The target is a tyrosine-protein phosphatase domain-containing protein from Kickxellomycotina.

Target sequence: MKSIRKELLEPPEIFGIVEEGVYRSNGSLNQSQVEFLEPLKIKTLLLLSIENVSFPLKKFVKENNIEQINLGLKTWQPDLEWKPVSEELVKEATEIILDKSFHPILLVCSSGIRETSTVVGCLRKLQNWNFNSIIFEYRRYSTSRARYAIELFIELFDIDLVSIPSNTPDWFISQQQFFTLPQN

Starting minibinder sequence: GRKRLEKKEYEIDGYIFEVMLLYYGKKAIAHFTKAPASNPTHYDVLDQVTIPASEATDEGLKKIIDELTN

Computed backbone of the complex, before any changes:
Amino acid sequence: MKSIRKELLEPPEIFGIVEEGVYRSNGSLNQSQVEFLEPLKIKTLLLLSIENVSFPLKKFVKENNIEQINLGLKTWQPDLEWKPVSEELVKEATEIILDKSFHPILLVCSSGIRETSTVVGCLRKLQNWNFNSIIFEYRRYSTSRARYAIELFIELFDIDLVSIPSNTPDWFISQQQFFTLPQN
Amino acid sequence: GRKRLEKKEYEIDGYIFEVMLLYYGKKAIAHFTKAPASNPTHYDVLDQVTIPASEATDEGLKKIIDELTN
């Protein structure tokens, strides 16, 4: 029929596990790639770019009653100069990611690299990862598309802008018991 | 927590390795991180790889960890 076999499912071209209950993807998915997402039981799609997702992903969101939050559009600013995204986007995205009530959550931007990597890199900073590890993760996804502006934004991002929600994921709570946040 | 997403930890040579496994068909996406057991705030991402689901065993994952750390 339409969904051939689960063995033939393929992940999105740019796909990753960020933490338990937190995934990342590019926005232009075909039907097989959308079907790959089904077992993840996505509750929330956090759209970090202005551009809409592909029609198969849009349909999947509607059919599965997934809450789509258009955060790229909500936080849009006319002039970011050198910045890849606004600080408000990153602040709001990290606050949503750290709220377990949105999980499982899928982080999406058009390429799956630019906005998503900036948000994830700043999340790692909040998690008290050393900077070289943060950049290594970014470059693993970006490869030849790595941009210094993204690395600089992450380095300069003020984690004190982020308000830690009360209902945080278990992985964040476990990391907190070593006083990693908000000690920066 | 489903059988589709699984998390495993191994302590090897003073490091804690965390592996998140996402199964799909006969394959799994395996996401590896490590941190020193003595300094748990110092995390490194080792890699994310796709492997046959049959290789997502304690022995198979430890072999991959050894390959990624050498």

Nothing here is measured in a lab: the structures and the effect of every mutation are computed predictions.

The first design carries V45F, on strand 4 of the binder, and is expected to enhance affinity greatly. The valine touches only target W129. Phenylalanine keeps that contact and extends to target F136, E137 and R140, while its backbone hydrogen bonds to target S133. Binder Q48 also gains a hydrogen bond to target Y141. In this setting, the ring plausibly helps by covering surface that valine cannot reach. This design becomes the parent, the sequence on which new mutations are made and against which they are compared.

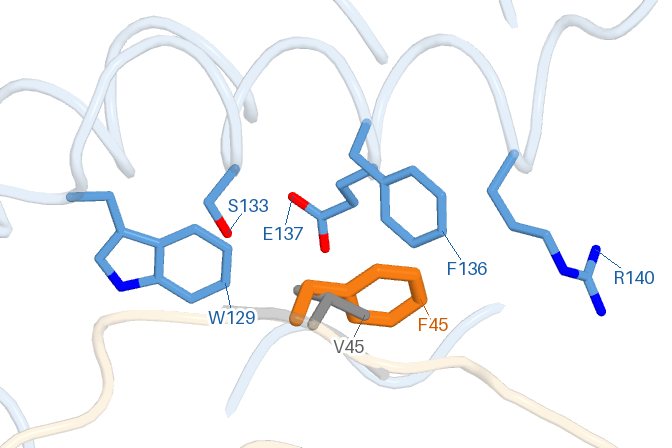
V45F beside target W129, S133, F136, E137 and R140, with the old side chain in gray, the new one in orange and target residues in blue. Only one of the repeated predictions is pictured each time, with dashes for its possible hydrogen bonds; a bond that most other predictions lack is treated as absent in the text.

Adding L5F/Y43K is expected to give a stronger binder. On strand 1, phenylalanine lies against target E20, as leucine does. In the loop before strand 4, lysine preserves the contact with target W129, but the backbone hydrogen bond moves from target S133 to the backbone of target N130. Elsewhere, binder L22 trades target F36 for I17 and Y23, and binder K7 loses its salt bridge to target E20. Neither mutation can be credited alone, and both join V45F in the new parent.

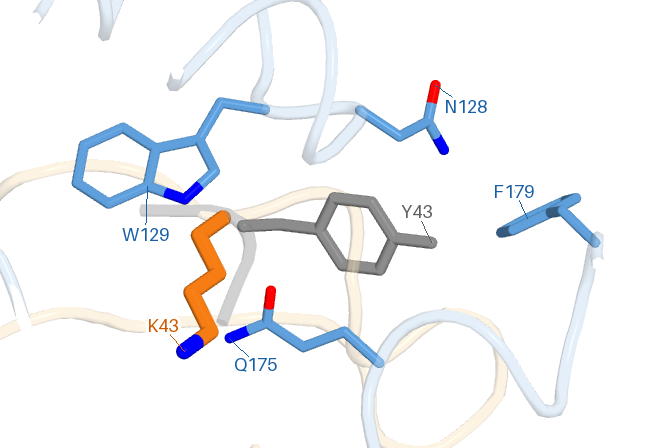
Y43K with target N128, W129, Q175 and F179.

F5H/T33V is expected to reduce affinity. Histidine leaves target E20 to hydrogen bond with target Y23 and touch L40, while valine on strand 3 meets target W129 just as threonine does. The hydrogen bonds from binder H31 to target E137 and from binder K43 to target N130 disappear, although H31 gains one to the backbone of target I17. The losses may outweigh the gains, but either mutation could be responsible. The parent stays.

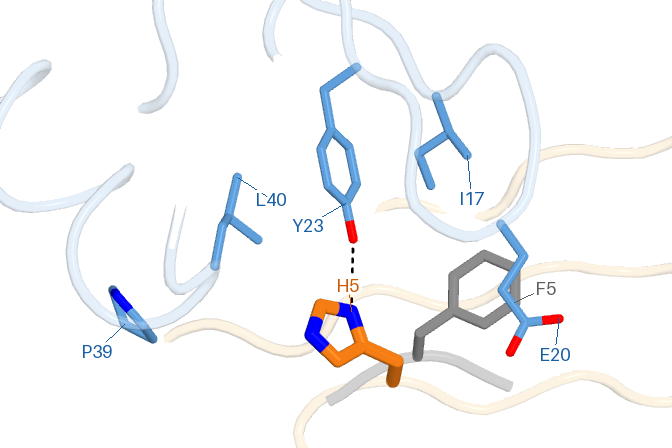
F5H among target I17, E20, Y23, P39 and L40.

The loop mutation T41S is expected to leave affinity about the same. Serine retains the hydroxyl group and the hydrogen bond to target N128, but it lacks threonine's methyl group and no longer touches target Q175 and F179. Those two contacts therefore seem to contribute little. The parent keeps its threonine.

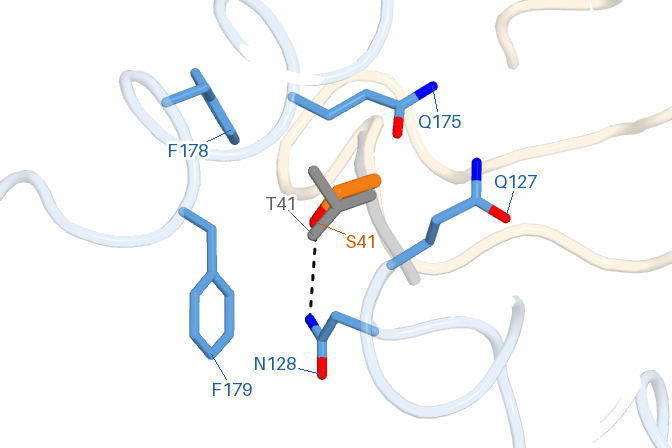
T41S near target Q127, N128, Q175, F178 and F179.

With F5Y, predicted affinity is essentially unchanged. Either aromatic ring rests against target E20, and the added hydroxyl finds no hydrogen bond partner on the target. A close approach between two negative charges, binder E18 and target E19, goes away without evident benefit. The mutation is not carried forward.

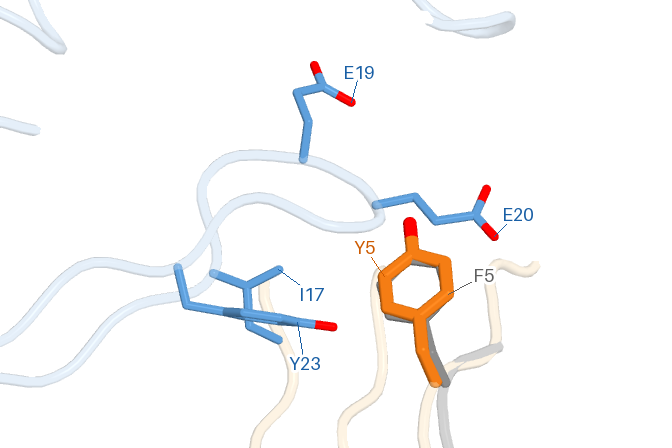
F5Y alongside target I17, E19, E20 and Y23.

The L22R/Q48Y design is expected to be a much weaker binder. In the parent, L22 on strand 2 sits in a hydrophobic patch formed by target F15, I17, Y23 and L40. Arginine loses F15 and Y23, though it reaches target F36 and hydrogen bonds to its backbone. On strand 4, tyrosine lies against target R140 and Y141 but gives up glutamine's hydrogen bonds to Y141 and to the backbone of target F15 and I17. A charge in a nonpolar patch and the loss of a well-matched amide could both be costly. Neither mutation is kept.

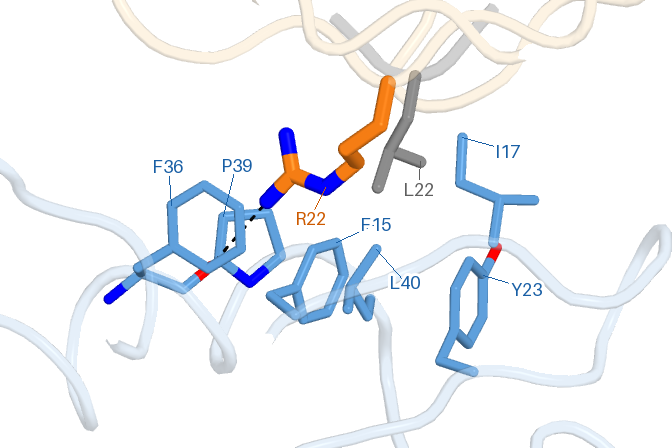
L22R with target F15, I17, Y23, F36, P39 and L40.

A large reduction in affinity is expected from K43I/D44L, where the binder's loop enters strand 4. Both original residues hydrogen bond to target N130, K43 through its backbone. Isoleucine still touches target W129 and leucine rests on N130, but both bonds are gone, as is the one from binder H42 to the backbone of target N128. Nonpolar contact appears to be a poor substitute for this polar network, and the parent is retained.

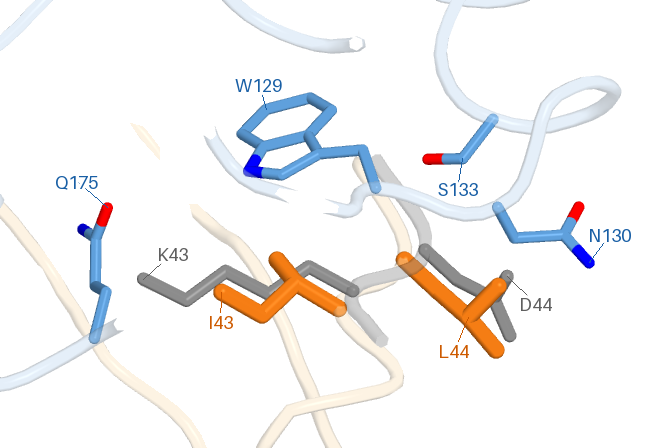
K43I/D44L beside target W129, N130, S133 and Q175.

R4N/D44E is expected to bind about as well as the parent. Near the binder's N terminus, asparagine replaces arginine's contact with target P39 by a hydrogen bond to that residue's backbone. Glutamate at position 44 loses the bond to target N130 and only grazes target S133. Unless the two changes offset each other, the aspartate's hydrogen bond is dispensable by itself. The pair is not adopted.

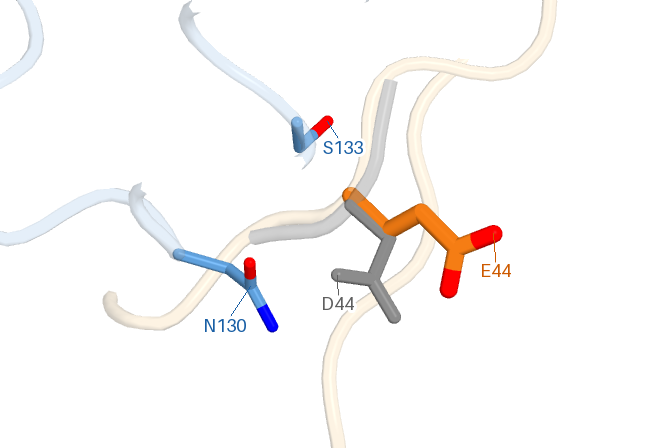
D44E next to target N130 and S133.

Placing isoleucine at binder position 45, F45I, is expected to reduce affinity. The branched side chain still meets target W129 and E137, and the backbone bond to target S133 survives. However, the contacts with target F136 and R140 are lost, along with the bond from binder Q48 to target Y141. Like valine, isoleucine seems unable to match the reach of the ring, so F45 stays.

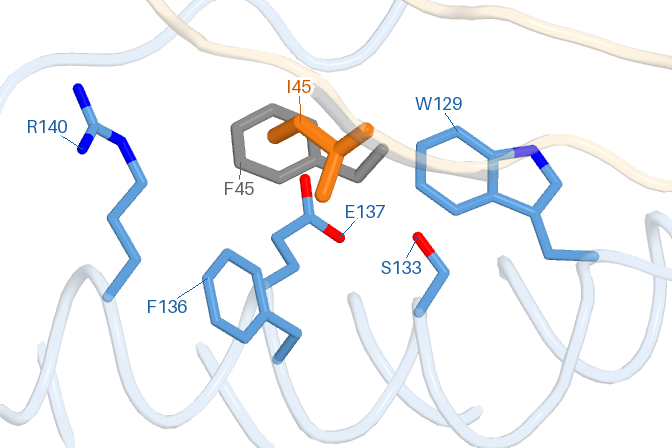
F45I against target W129, S133, F136, E137 and R140.

K43I/D47E is expected to make a weaker binder. Isoleucine maintains contact with target W129, and its backbone hydrogen bonds to target N130 and S133. Glutamate on strand 4 preserves the salt bridge to target R140. With the local contacts largely intact, the cost may lie nearby: binder H42 loses its bond to the backbone of target N128, and binder H31 its bond to target E137. Both designs containing K43I fare worse, which casts suspicion on it without isolating it. The parent is unchanged.

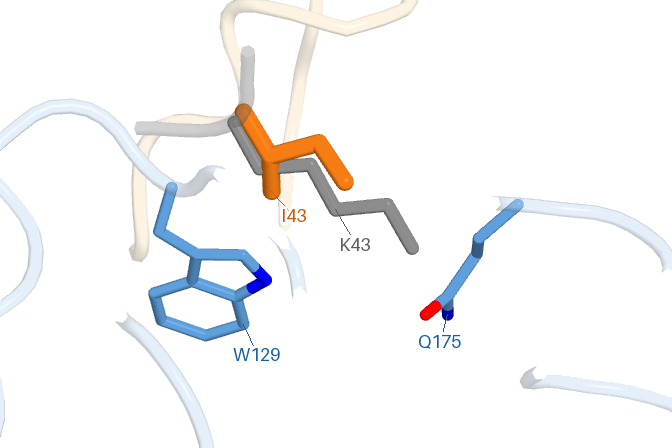
K43I with target W129 and Q175.

For F45S/D47E, little change in affinity is expected. Glutamate again pairs with target R140. Serine keeps the backbone bond to target S133 but loses all of the ring's packing, which makes the outcome surprising beside F45I. Binder L46 now touches target W129, and the backbones of binder K43 and D44 bond to S133, so the strand may compensate. The contacts do not fully explain the result, but they caution against treating the ring as indispensable. The parent keeps F45 and D47.

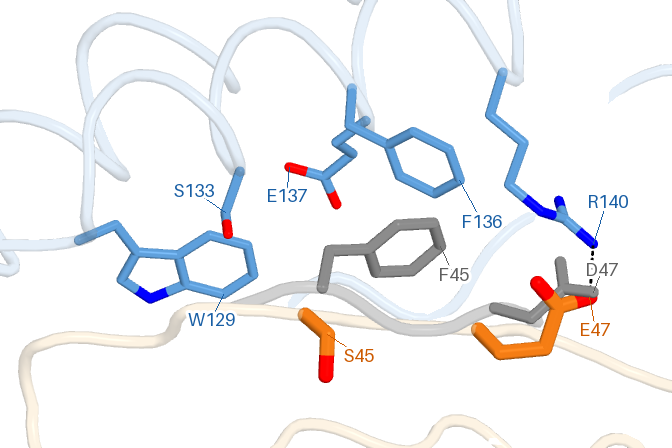
F45S/D47E near target W129, S133, F136, E137 and R140.

On strand 2, M20L is expected to be neutral for affinity. Leucine touches target I17 and E19 just as methionine does, suggesting that either medium-sized hydrophobic side chain can serve here. Methionine remains in the parent.

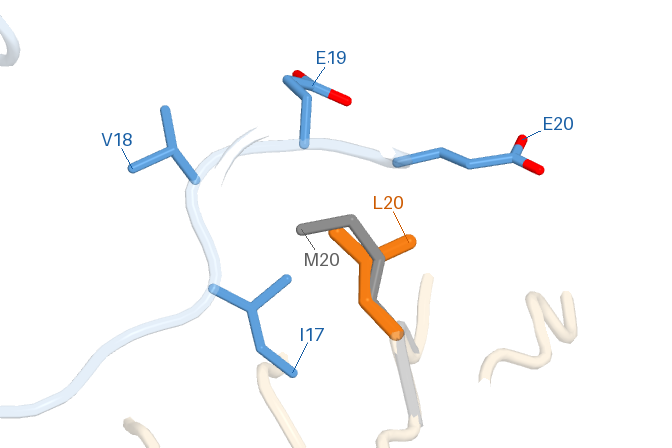
M20L beside target I17, V18, E19 and E20.

D47Y is expected to reduce affinity sharply. Aspartate forms a salt bridge with target R140, whereas the uncharged tyrosine hardly reaches that arginine. Binder H31 also loses contact with target I17. Since glutamate preserves the bridge and appears in a design that matches the parent, negative charge is probably what matters at this position. The tyrosine is dropped.

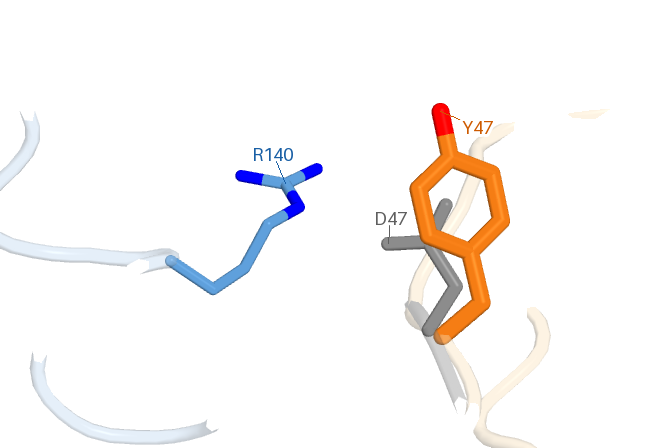
D47Y and target R140.

The L21S design is expected to have much the same affinity as the parent. Although this strand 2 position lies between two interface residues, both leucine and serine make only marginal contact with target I17. Side chains alternate between the faces of a strand, so this one probably points away from the target. The mutation is not kept.

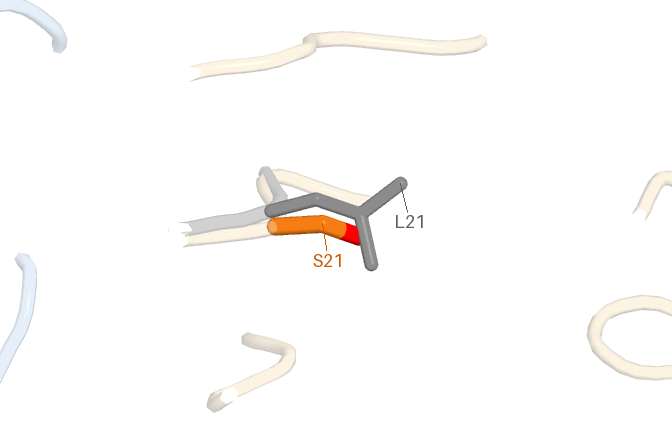
L21S, with no target residue close enough to be drawn.

With Y24R, also on strand 2, the design is expected to be a far weaker binder. Tyrosine lies against target P11 and F36, and both proline and phenylalanine are good partners for an aromatic ring. Arginine stays on F36, hydrogen bonds to its backbone and reaches target P39, but abandons P11. A flexible, charged side chain apparently suits this nonpolar surface poorly, even with an added hydrogen bond. Y24 stays.

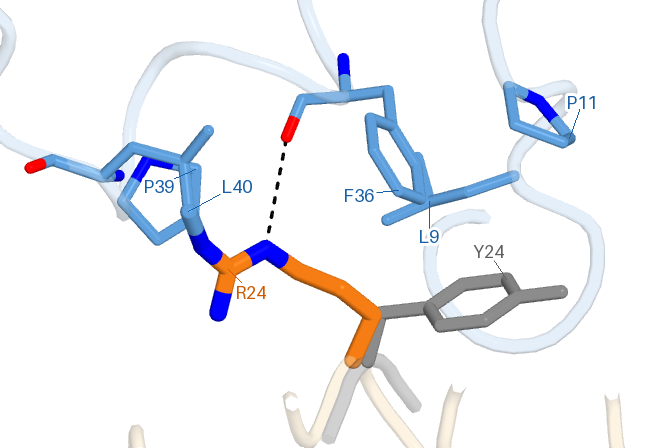
Y24R among target L9, P11, F36, P39 and L40.

L22A/K43R is expected to reduce affinity. Alanine touches only target I17, giving up leucine's contacts with target F15, Y23 and L40. Arginine behaves much like lysine, lying on target W129 with a backbone bond to N130. The underfilled hydrophobic patch is a plausible cause, but the loop may contribute too, since binder T41 loses target Q175 and binder H42 loses its bond to target N128. Neither mutation enters the parent.

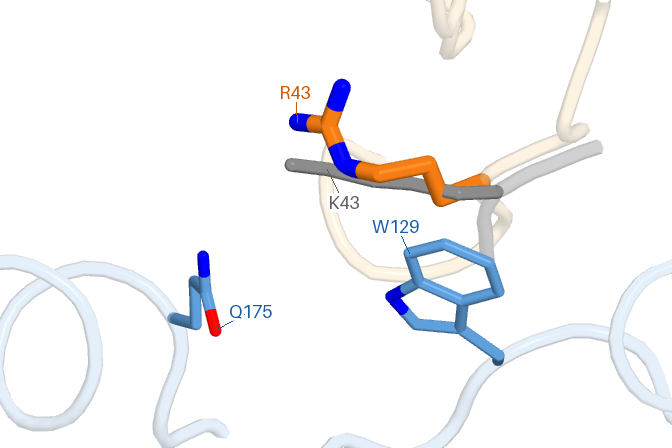
K43R alongside target W129 and Q175.

Combining L22R/Q48D is expected to give a much weaker binder. The complex cannot be modelled reliably, so no contacts can be assigned to the new side chains. Chemically, arginine puts a charge where the parent meets a hydrophobic patch, while aspartate is shorter than glutamine and lacks its hydrogen bond donor. Both designs with L22R also replace Q48, so the effects of the two positions remain entangled. The parent is retained.

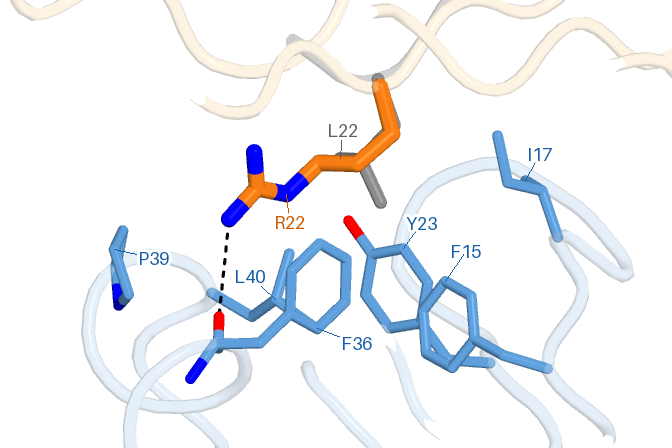
L22R shown with target F15, I17, Y23, F36, P39 and L40.

Y24I is expected to reduce affinity. Isoleucine keeps the contact with target F36 but not the one with target P11, and binder I29 loses P11 as well. The penalty is milder than with arginine, which suggests that nonpolar character supplies part of what this position needs and the ring's reach supplies more. Tyrosine is kept.

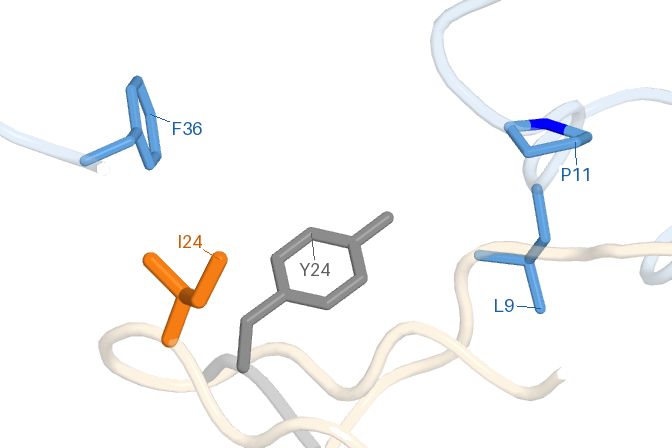
Y24I near target L9, P11 and F36.

The best design overall is L5F/Y43K/V45F, which is expected to be a much stronger binder than the starting sequence.

Its sequence: GRKRFEKKEYEIDGYIFEVMLLYYGKKAIAHFTKAPASNPTHKDFLDQVTIPASEATDEGLKKIIDELTN

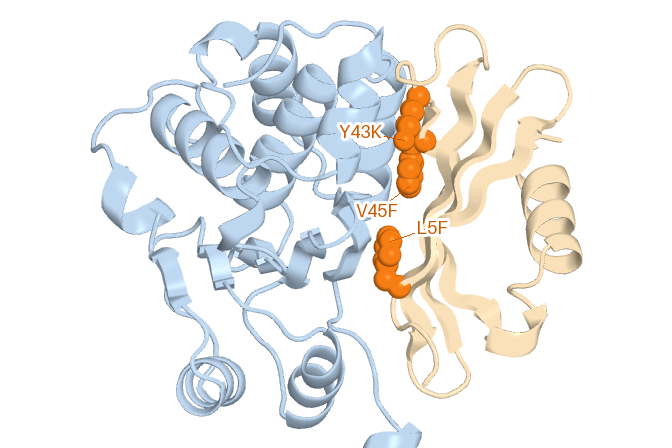
The whole final complex, with the target in pale blue, the binder in pale orange and the side chains of L5F, Y43K and V45F as orange spheres.

The predictions favor a binder that covers the target's nonpolar surface around P11, F15, I17, Y23, F36 and L40. Binder L22, Y24 and I29 do this work, with an aromatic ring preferred at position 24 and, judging from paired mutations, a substantial hydrophobic side chain at 22. On strand 4, they favor phenylalanine over valine or isoleucine at position 45, facing target W129 and F136, although serine is tolerated there alongside D47E.

The favored polar contacts are an acidic residue at binder position 47 for target R140 and, less certainly, a glutamine at 48 for target Y141 and the backbone of target F15 and I17. Binder residues 41 to 44 appear best left polar, with hydrogen bonds to target N128 and N130. There is latitude for tyrosine at binder position 5, leucine at 20 and serine at 21 or 41. What the predictions disfavor is arginine facing the nonpolar surface, smaller side chains at binder positions 22 and 24, loss of the charge at 47, and hydrophobic replacements at 43 and 44 together.